# Reading a Toprim-domain minibinder one mutation at a time

The target is a Toprim domain-containing protein from an unclassified Candidatus Bathyarchaeota, and the binder is a 79-residue helical minibinder. Structures and outcomes here are all computed, not measured; the binding effects are plausible, but they are only predictions.

Target sequence: MGVPIIVEGVNDLKALSKLNVRGDIILAKASGKTLLGLLREIEGRSKPEVILLLDFDRRGREWTRLLVENLERDRIKPNITYWRELRNLAGREVKDIEGLSTCVETLKRRVKRA

Starting design: EEEEEEEEEEEIEELLELGKKYITGRQNKILFVVALLNYKVNGKKEKLKKLKEKIKEAPKKDEKAQAKAILEEFEEEKQ

Predicted complex (target, then binder):
């Protein structure tokens, strides 16, 4: 498996699969998981980098900030490049990765109509 | 090895900026960012080069042609 991807929940995992993004996906908000538990899972992968793709709302931004701080302390590169770009593109109507997959499906239907 | 990772990240950043200039439409831009994410995770440089060429070849103001080009790189290869 390549670079791990951290998403919020199972719906985000399903959305990434629909977008053909396959890899090691870690759920940040699985039942009862704490920040420390999540960090232990990330450290257990023994990878030098992780991609953060949490929700775009205020809570997701706060979780992203906390993860960045802790990962840098542990010398794991927190990659927020894609989160930042997708958030900027998401607008007000899209709050998470699941919403982005809906946008892509709409685009696929539009292309096939012609 | 560290230098190799910095070069990859720089190339991805360049492609993100290229996408802002070449790609028309928010949905197309989202699709392009997801394509770059998929490259980062799955690591197929030849697909990335093909995507870059397809985007540059598609007419800039033809949103549908751009979407088609990007979607072709998204679909799983048929055997």
């Amino acid at each position: 498996m390549g670079v791990p991807i951290i998403v919020e929940g199972v719906n985000d995992l399903k959305a990434l699969s629909k977008l053909n993004v396959r890899g090691d996906i870690i759920l940040a908000k699985a039942s009862g998981k704490t920040l420390l538990g999540l960090l232990r899972e990330i450290e257990g992968r023994s990878k030098p980098e992780v991609i953060l793709l949490l929700d775009f709302d205020r809570r997701g931004r706060e979780w992203t900030r906390l993860l960045v701080e802790n990962l840098e302390r542990d010398r794991i590169k927190p990659n927020i490049t894609y989160w930042r770009e997708l958030r900027n593109l998401a607008g007000r109507e899209v709050k998470d990765i699941e919403g982005l997959s809906t946008c892509v499906e709409t685009l696929k239907r539009r292309v096939k109509r012609a | 090895e560290e230098e190799e990772e910095e070069e990859e990240e720089e190339e991805i950043e360049e492609l993100l900026e290229l996408g802002k200039k070449y790609i028309t439409g928010r949905q197309n831009k989202i699709l392009f960012v997801v394509a770059l994410l998929n490259y980062k995770v799955n690591g197929k440089k030849e697909k990335l080069k093909k995507l870059k060429e397809k985007i540059k070849e598609a007419p800039k103001k033809d949103e549908k042609a751009q979407a088609k080009a990007i979607l072709e790189e998204f679909e799983e290869e048929k055997q």

In the starting model, helix 2 of the binder runs through the middle of the interface. Its Ile30 and Leu31 meet target Leu89, Leu100, Val104 and Leu107, while Leu37 sits among target Val21, Ile51, Leu53 and Tyr82. Charge pairs surround this greasy strip: binder Lys20 with target Glu85, Arg26 with Glu93, and Lys40 with Glu49. Helix 1 lies along Tyr82 and Glu85, though its Glu9 is uncomfortably near Glu49, another acid. Helix 4 covers Leu107, Lys108 and Val111, and its Phe74 reaches target Leu19. "The parent" below always means the best design so far.

## 1. E5M/L31M/L37W/L71V

This mutant is predicted to bind about as well as the parent, so the starting design stays. Met31 keeps Leu31's contacts with target Val104 and Leu107 and adds Lys108. Trp37 still touches Val21, Leu53 and Tyr82, trading Ile51 for target Leu16. Met5 gains Pro48 and Glu49, and Val71 holds its old neighbors. All four new side chains are nonpolar, which probably explains why so little changes.

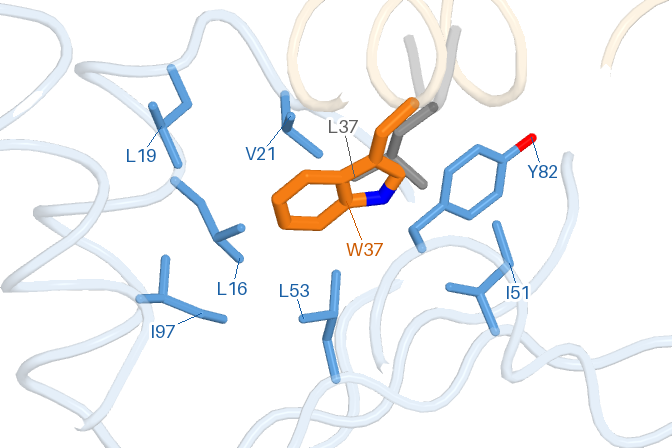
Close-up of L37W, old side chain gray and new one orange, with target residues including Val21, Leu53 and Tyr82 in blue. Dashes in these pictures mark polar contacts in a single prediction; the text counts only contacts that most of the models share.

## 2. E1S/E5R/Q27K/V34I

By the model, this mutant is more likely to bind, and all four mutations carry forward into the new parent. Arg5 now lies against target Pro48, where Glu5 had no steady contact. Ile34 stays on target Leu19, and Ser1 touches nothing. Lys27 ends up near Arg110, a like-charge pairing that looks unhelpful on paper. The contacts don't show which mutation brings the gain.

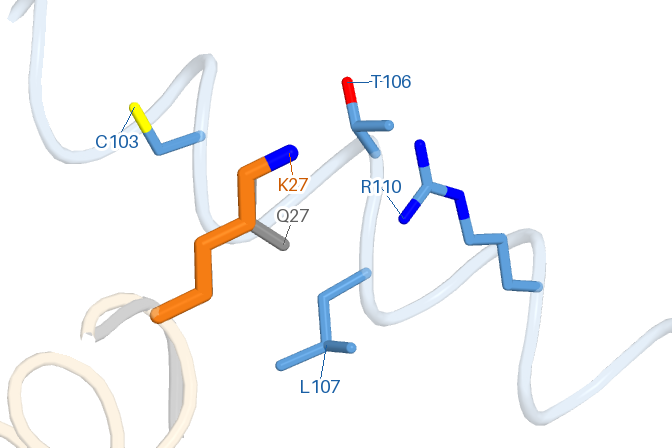
Close-up of Q27K with target Cys103, Thr106, Leu107 and Arg110.

## 3. E8N/K64L/A67R/F74Y

Predicted binding is weaker, and the parent is kept. Leu64 only grazes target Val111, which Lys64 had covered more firmly. Arg67 reaches both Leu107 and Val111, where small Ala67 had met Leu107 alone. Tyr74 makes a hydrogen bond to target Asn20 through its backbone, and Asn8 has no steady contact. One possible reason is that a charged arginine is a poor match for the nonpolar Leu107 and Val111.

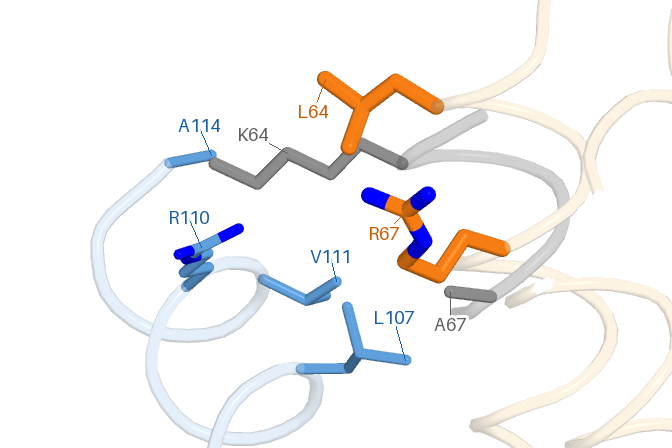
Close-up of A67R and K64L with target Leu107, Arg110, Val111 and Ala114.

## 4. E8F/K27F/L36Y/K68W

The model predicts a large loss in binding, so none of these mutations is kept. Yet the new aromatics do find partners: Phe27 meets target Cys103 and Leu107, Tyr36 meets Tyr82, and Trp68 meets Val111 and Lys112. Phe8 finds none. Meanwhile helix 1 loses Ile12's contact with Tyr82 and Leu16's with Glu85. The added bulk may be what costs those contacts.

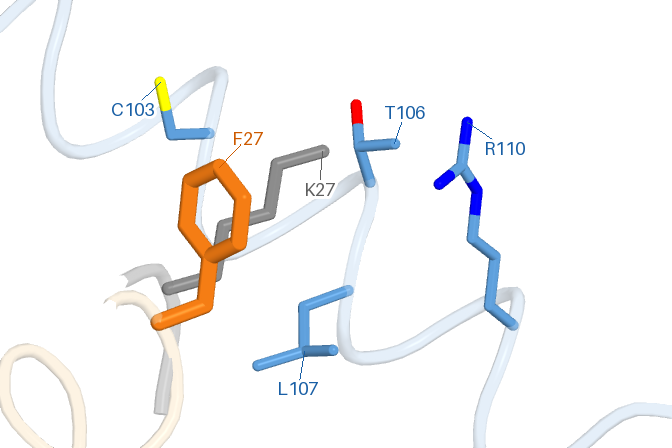
Close-up of K27F with target Cys103, Thr106, Leu107 and Arg110.

## 5. N42E/K64L

This pair is predicted to improve binding, and both mutations join the parent. Asn42 had a side-chain hydrogen bond to the backbone of target Arg22; Glu42 gives that up and merely brushes Asn20 and Arg22. Leu64 now rests against Arg110, Val111 and Ala114, where Lys64 had only Val111. A nonpolar side chain plausibly suits Val111 and Ala114, but the pair is never separated here.

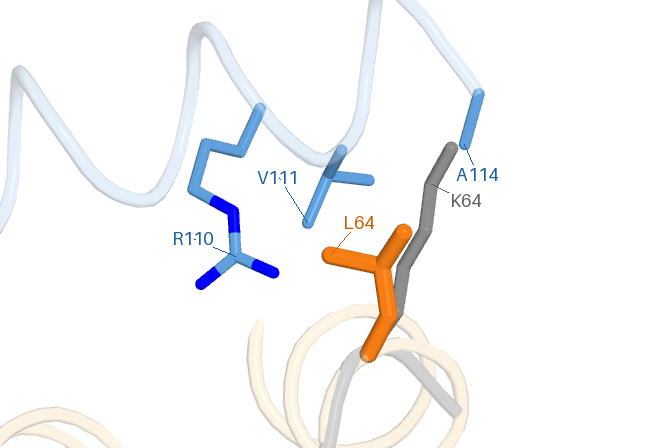
Close-up of K64L with target Arg110, Val111 and Ala114.

## 6. R26M/L37I/K40Y/K78R

The mutant is less likely to bind, by the model, and the parent stands. Tyr40 replaces Lys40's salt bridge to target Glu49 with a hydrogen bond, while adding contact with Ile51. Ile37 keeps Leu53 and Tyr82 but loses Val21 and Ile51. Met26 still covers Leu89, and Arg78 reaches Asn20. Losing a positive charge opposite Glu49 is a likely contributor.

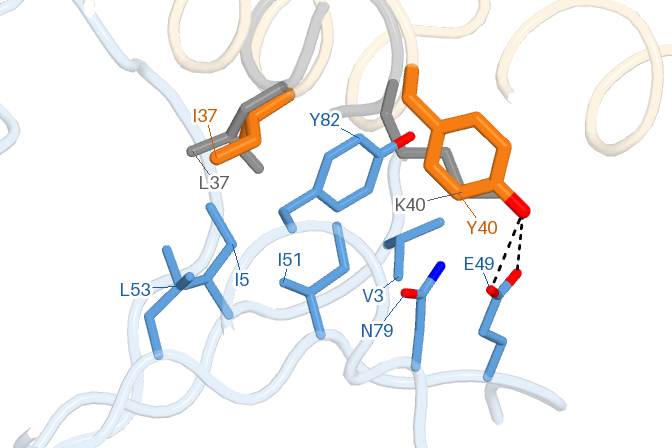
Close-up of L37I and K40Y with target residues including Glu49, Ile51, Leu53 and Tyr82.

## 7. R26K/K27L/L36G/K40A

Here the predicted loss is large, and the parent is unchanged. Ala40 still touches target Tyr82 but cannot pair with Glu49. Lys26 stays on Leu89 and forms a salt bridge with Glu93, and Leu27 settles on Cys103 and Leu107. Gly36 has almost nothing to offer Tyr82. The missing charge at position 40 may again matter, though four mutations change together.

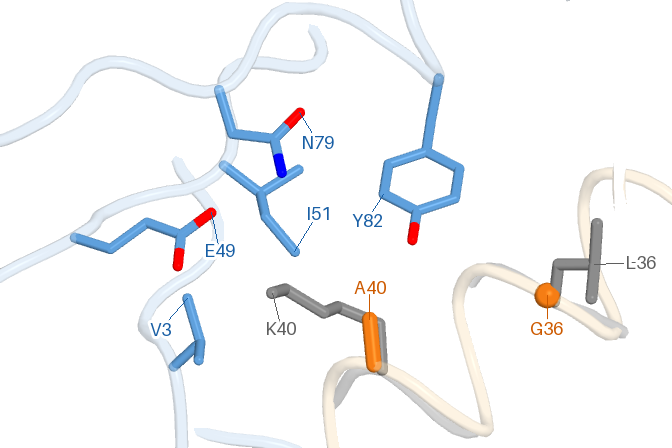
Close-up of K40A and L36G with target residues including Glu49, Ile51 and Tyr82.

## 8. L16H/V33D/L37F/N38S

Predicted binding is far weaker, so the parent remains. Val33 had rested against target Tyr82, Glu85 and Leu86; Asp33 keeps Leu86 but puts a negative charge near Glu85. Ser38 loses Asn38's hydrogen bond to the backbone of Asn20. His16 does gain a hydrogen bond to Glu85, and Phe37 touches more residues than Leu37 did. Repulsion between Asp33 and Glu85 is a reasonable suspect.

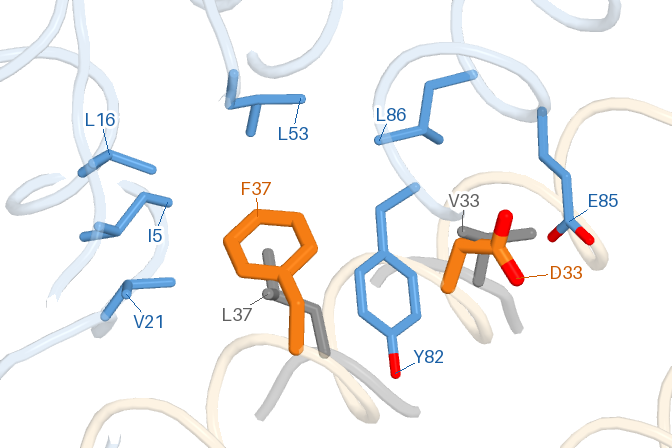
Close-up of L37F and V33D with target residues including Val21, Tyr82, Glu85 and Leu86.

## 9. R5E/L16I/L36I/N38Q

The model sees no real difference from the parent, which is retained. Gln38 hydrogen-bonds to the backbone of target Leu19 instead of Asn20, so an amide still does the job. Ile16 stays by Glu85, and Ile36 stays at the edge of Tyr82. Glu5 drops the Pro48 contact. Binder Ile12 and Val33 lose Tyr82, but Leu31 gains Val104 and Leu107, which may roughly balance out.

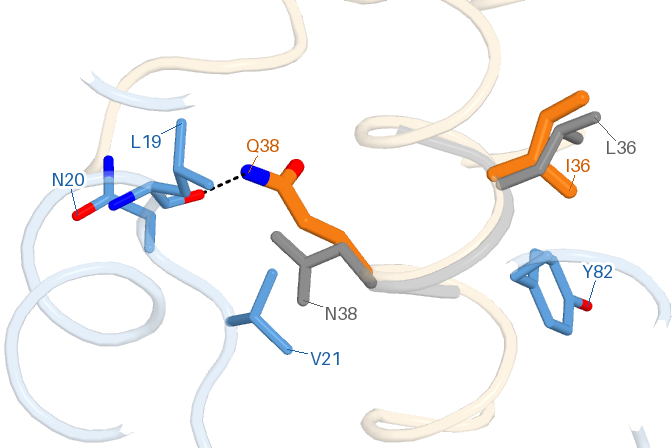
Close-up of N38Q and L36I with target Leu19, Asn20, Val21 and Tyr82.

## 10. L16F/L64W

This double mutant is predicted to bind much worse, and neither mutation is kept. Phe16 adds target Thr81 and Tyr82 to its Glu85 contact, but Lys20's salt bridge with Glu85 disappears. Trp64 holds only Val111, losing Arg110 and Ala114. Both replacements are bulkier than leucine, and size is the likeliest common problem.

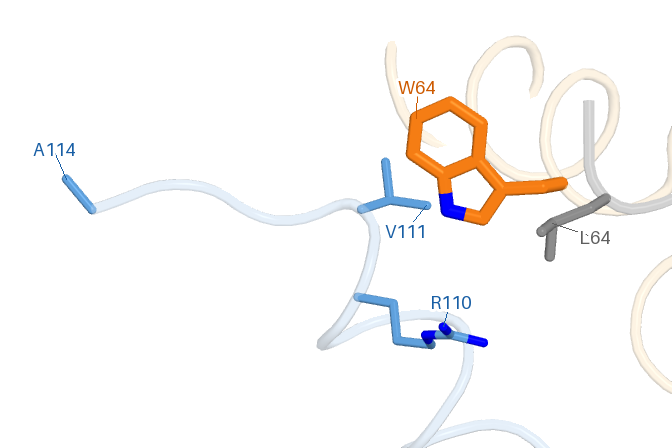
Close-up of L64W with target Arg110, Val111 and Ala114.

## 11. L16K/K20D/F74M/K78Q

These mutations are predicted to impair binding, and the parent is kept. Asp20 ends the salt bridge that Lys20 made with target Glu85. Lys16 leaves Glu85 and sits near Arg84, like charge beside like. Met74 and Gln78 make only glancing contacts. Glu9 does find a salt bridge with Arg84, but the two unfavorable charge changes on helix 1 probably outweigh it.

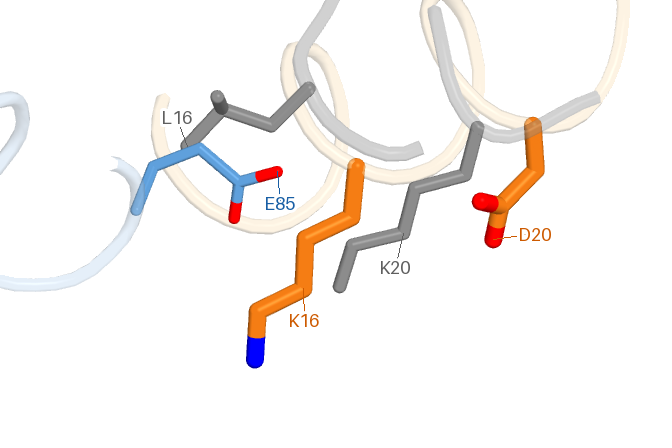
Close-up of L16K and K20D with target Glu85, the old binder laid onto the new pose.

## 12. E9D/E13K/E42A/F74L

Predicted binding is essentially level with the parent's, so nothing carries forward. Asp9 remains near target Glu49 but gains a salt bridge with Lys77. Lys13 loses the light touch Glu13 had on Thr81 and Arg84, and Ala42 touches nothing. Leu74 grazes Leu19 and Asn20 just as Phe74 did. Asn38 loses its hydrogen bond to Asn20's backbone while Lys27 gains one to Cys103's, a trade consistent with a level result.

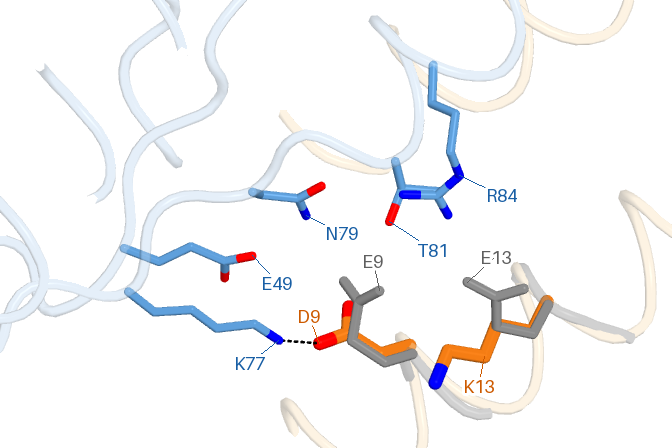
Close-up of E9D and E13K with target Glu49, Lys77, Asn79, Thr81 and Arg84.

## 13. E9N/E13A/I30P/L71H

The model gives this mutant a much poorer chance of binding, and the parent holds. Contacts alone don't explain it: Pro30 still touches target Leu89 and Leu100, His71 still touches Lys108 and Val111, and Asn9 gains a hydrogen bond to Glu49. Ala13 touches nothing, and Arg26 loses Leu89. Proline, however, disrupts helices, and position 30 lies within the central one, so that is the leading inference.

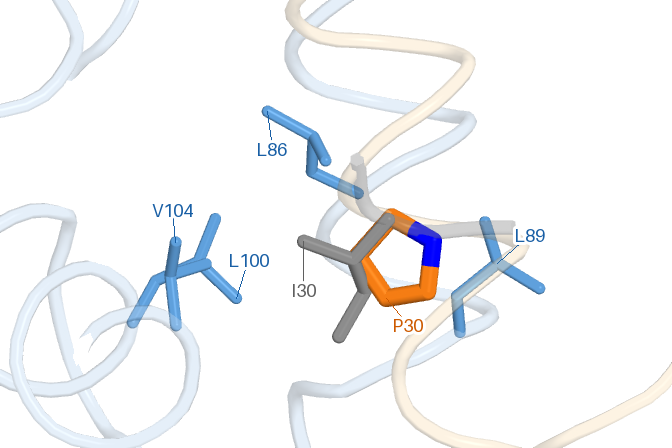
Close-up of I30P with target Leu86, Leu89, Leu100 and Val104.

## 14. L36I/P59G/F74L/E77A

A predicted gain follows, and all four mutations enter the parent. Ile36 now rests properly on target Tyr82, while Leu74 still only skims Leu19 and Asn20. Gly59 and Ala77 have no steady contact. Elsewhere, Lys27 hydrogen-bonds to Cys103's backbone and to Thr106, while Val33 loses Tyr82 and Leu37 loses Leu53. The contacts don't single out a cause.

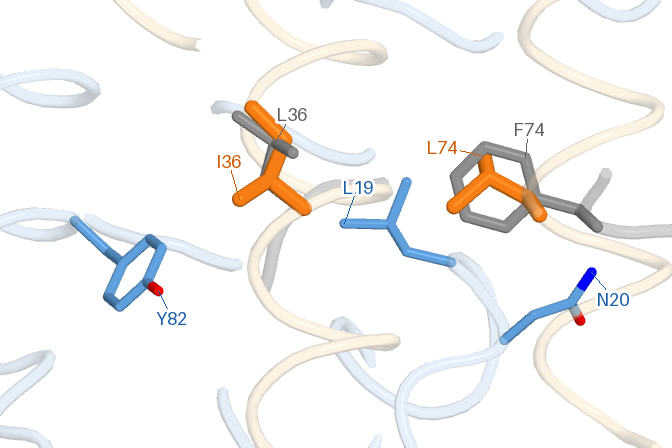
Close-up of F74L and L36I with target Leu19, Asn20 and Tyr82.

## 15. K29A/L31N

Binding is predicted to be worse, and the parent stays. Ala29 still reaches target Leu89, as Lys29 did. Asn31, by contrast, hardly meets Val104, which Leu31 had covered. A polar amide facing a nonpolar valine is a plausible reason, although Leu64 also loses its contact with Arg110.

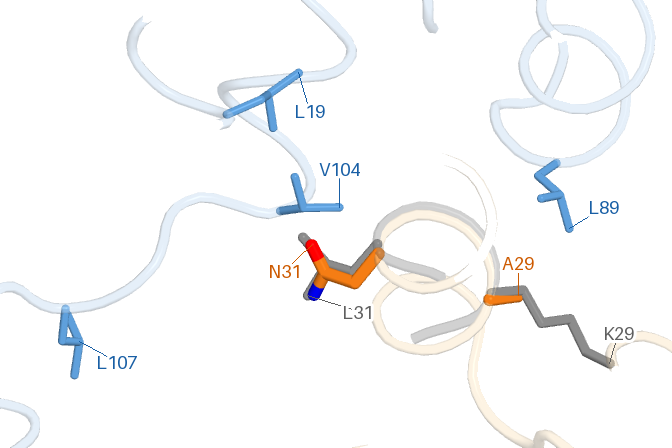
Close-up of L31N and K29A with target Leu19, Leu89, Val104 and Leu107.

## 16. I12V/R26K

The prediction barely moves, and the parent is retained. Val12 stays on target Tyr82. Lys26 gives up Arg26's hydrogen bonds to the backbones of Leu89 and Ala90, but keeps its contact with Leu89 and its salt bridge with Glu93. Preserving the positive charge may be enough here.

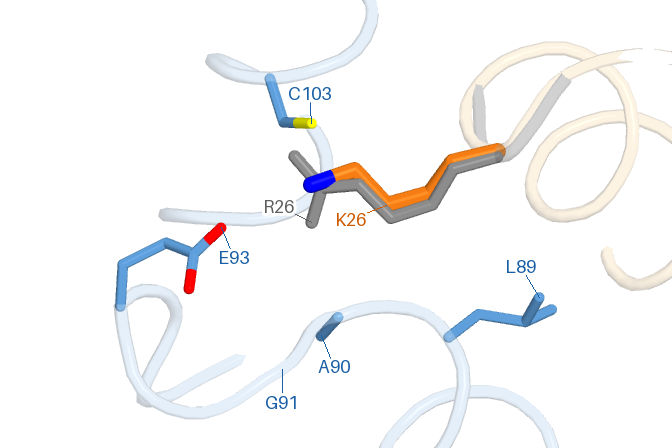
Close-up of R26K with target Leu89, Ala90, Gly91, Glu93 and Cys103.

## 17. E9W/I12E/L31D/I34Y

The predicted loss is severe, leaving the parent as it was. Asp31 scarcely touches target Val104. Glu12 keeps Tyr82 and hydrogen-bonds to it, but sits near acidic Glu49. Trp9 lies on Glu49, Lys77 and Asn79, and Tyr34 adds Leu100 to Leu19 and Leu86, so contact is not lacking. Acids at positions 12 and 31, one near Glu49 and one beside a nonpolar surface, are the likely trouble.

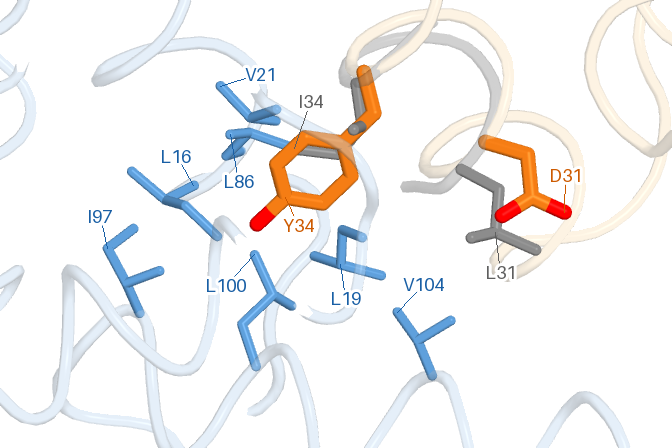
Close-up of I34Y and L31D with target residues including Leu19, Leu86, Leu100 and Val104.

## 18. R26Q/K27Q/K29Y/K40R

By the model, this mutant is far less likely to bind, and the parent is kept. Gln26 keeps a hydrogen bond to Leu89's backbone but loses the salt bridge with target Glu93. Gln27 loses its hydrogen bond to Thr106 and its contacts with Cys103 and Val104. Tyr29 gains a hydrogen bond to Glu85, and Arg40 preserves the Glu49 salt bridge. Lost positive charge near Glu93 probably contributes.

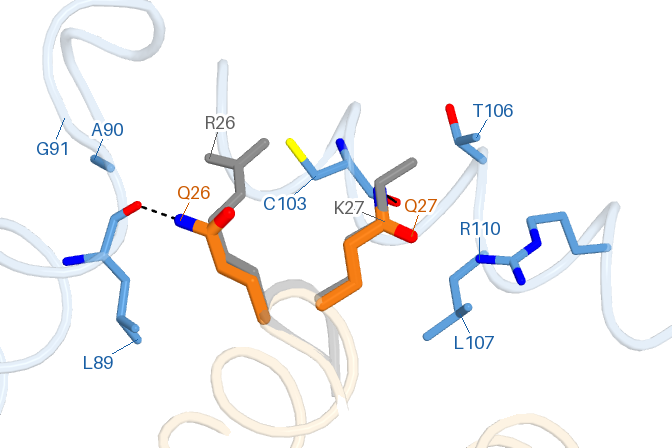
Close-up of K27Q and R26Q with target residues including Leu89, Ala90, Cys103, Thr106 and Leu107.

## 19. E9K/E13D/L16Y/L74I

Predicted binding is weaker, and the parent is unchanged. Lys9 loses Glu9's hydrogen bond to target Asn79, and the shorter Asp13 loses Glu13's salt bridge with Arg84. Tyr16 gains Thr81 and Tyr82, but Lys20 no longer pairs with Glu85. Ile74 rests on Asn20. The two broken salt bridges offer a fair explanation.

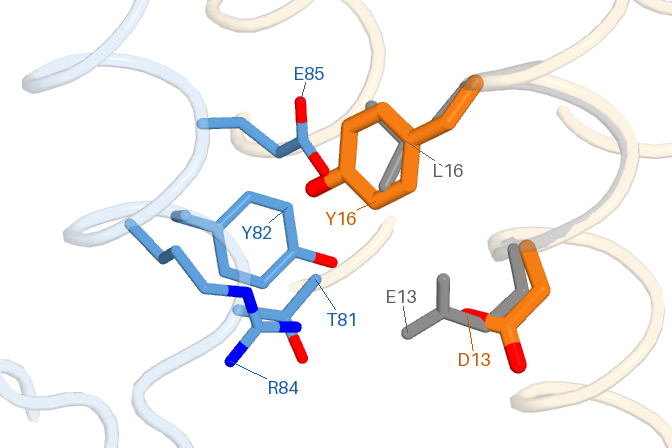
Close-up of L16Y and E13D with target Thr81, Tyr82, Arg84 and Glu85.

## The best design

The overall best is the L36I/P59G/F74L/E77A mutant, which also carries E1S/E5R/Q27K/V34I and N42E/K64L. Its predicted binding is far stronger than the starting design's.

Final design: SEEEREEEEEEIEELLELGKKYITGRKNKILFVIAILNYKVEGKKEKLKKLKEKIKEAGKKDELAQAKAILEELEEAKQ

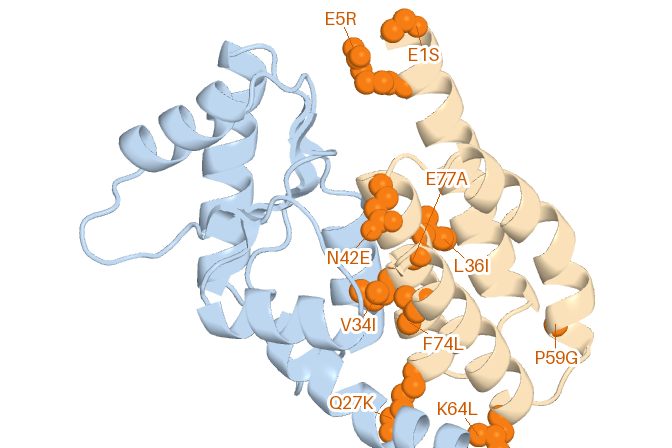
The whole final complex, target pale blue and binder pale orange, with the side chains that differ from the start as orange spheres.

## What this target wants from a binder

The predictions favor a nonpolar central helix. Position 31 should stay greasy against target Val104: methionine is tolerated, while asparagine and aspartate appear only in losing mutants. Ile30 belongs to the same strip, and proline there is best avoided. Leu37 serves the pocket around Val21, Ile51 and Tyr82; tryptophan is tolerated, while isoleucine and phenylalanine fare worse in mixed company.

Around that strip, the target's acids call for positive charge: Lys20 for Glu85, arginine or lysine at 26 for Glu93, and Lys40 for Glu49. Avoid adding acids at 12 or 33, near Glu49 and Glu85. At 38, an amide that can reach the backbone of Leu19 or Asn20 looks safer than serine.

Fit matters as much as contact. Position 16 accepts leucine or isoleucine, but both aromatics tried there coincide with loss of the Lys20 salt bridge. On helix 4, leucine at 64 looks suitable beside Val111, though it also appears in one losing mutant; tryptophan there looks too large. Small Ala67 seems preferable to arginine. Since most mutations were tried in groups, these are leanings, not proofs.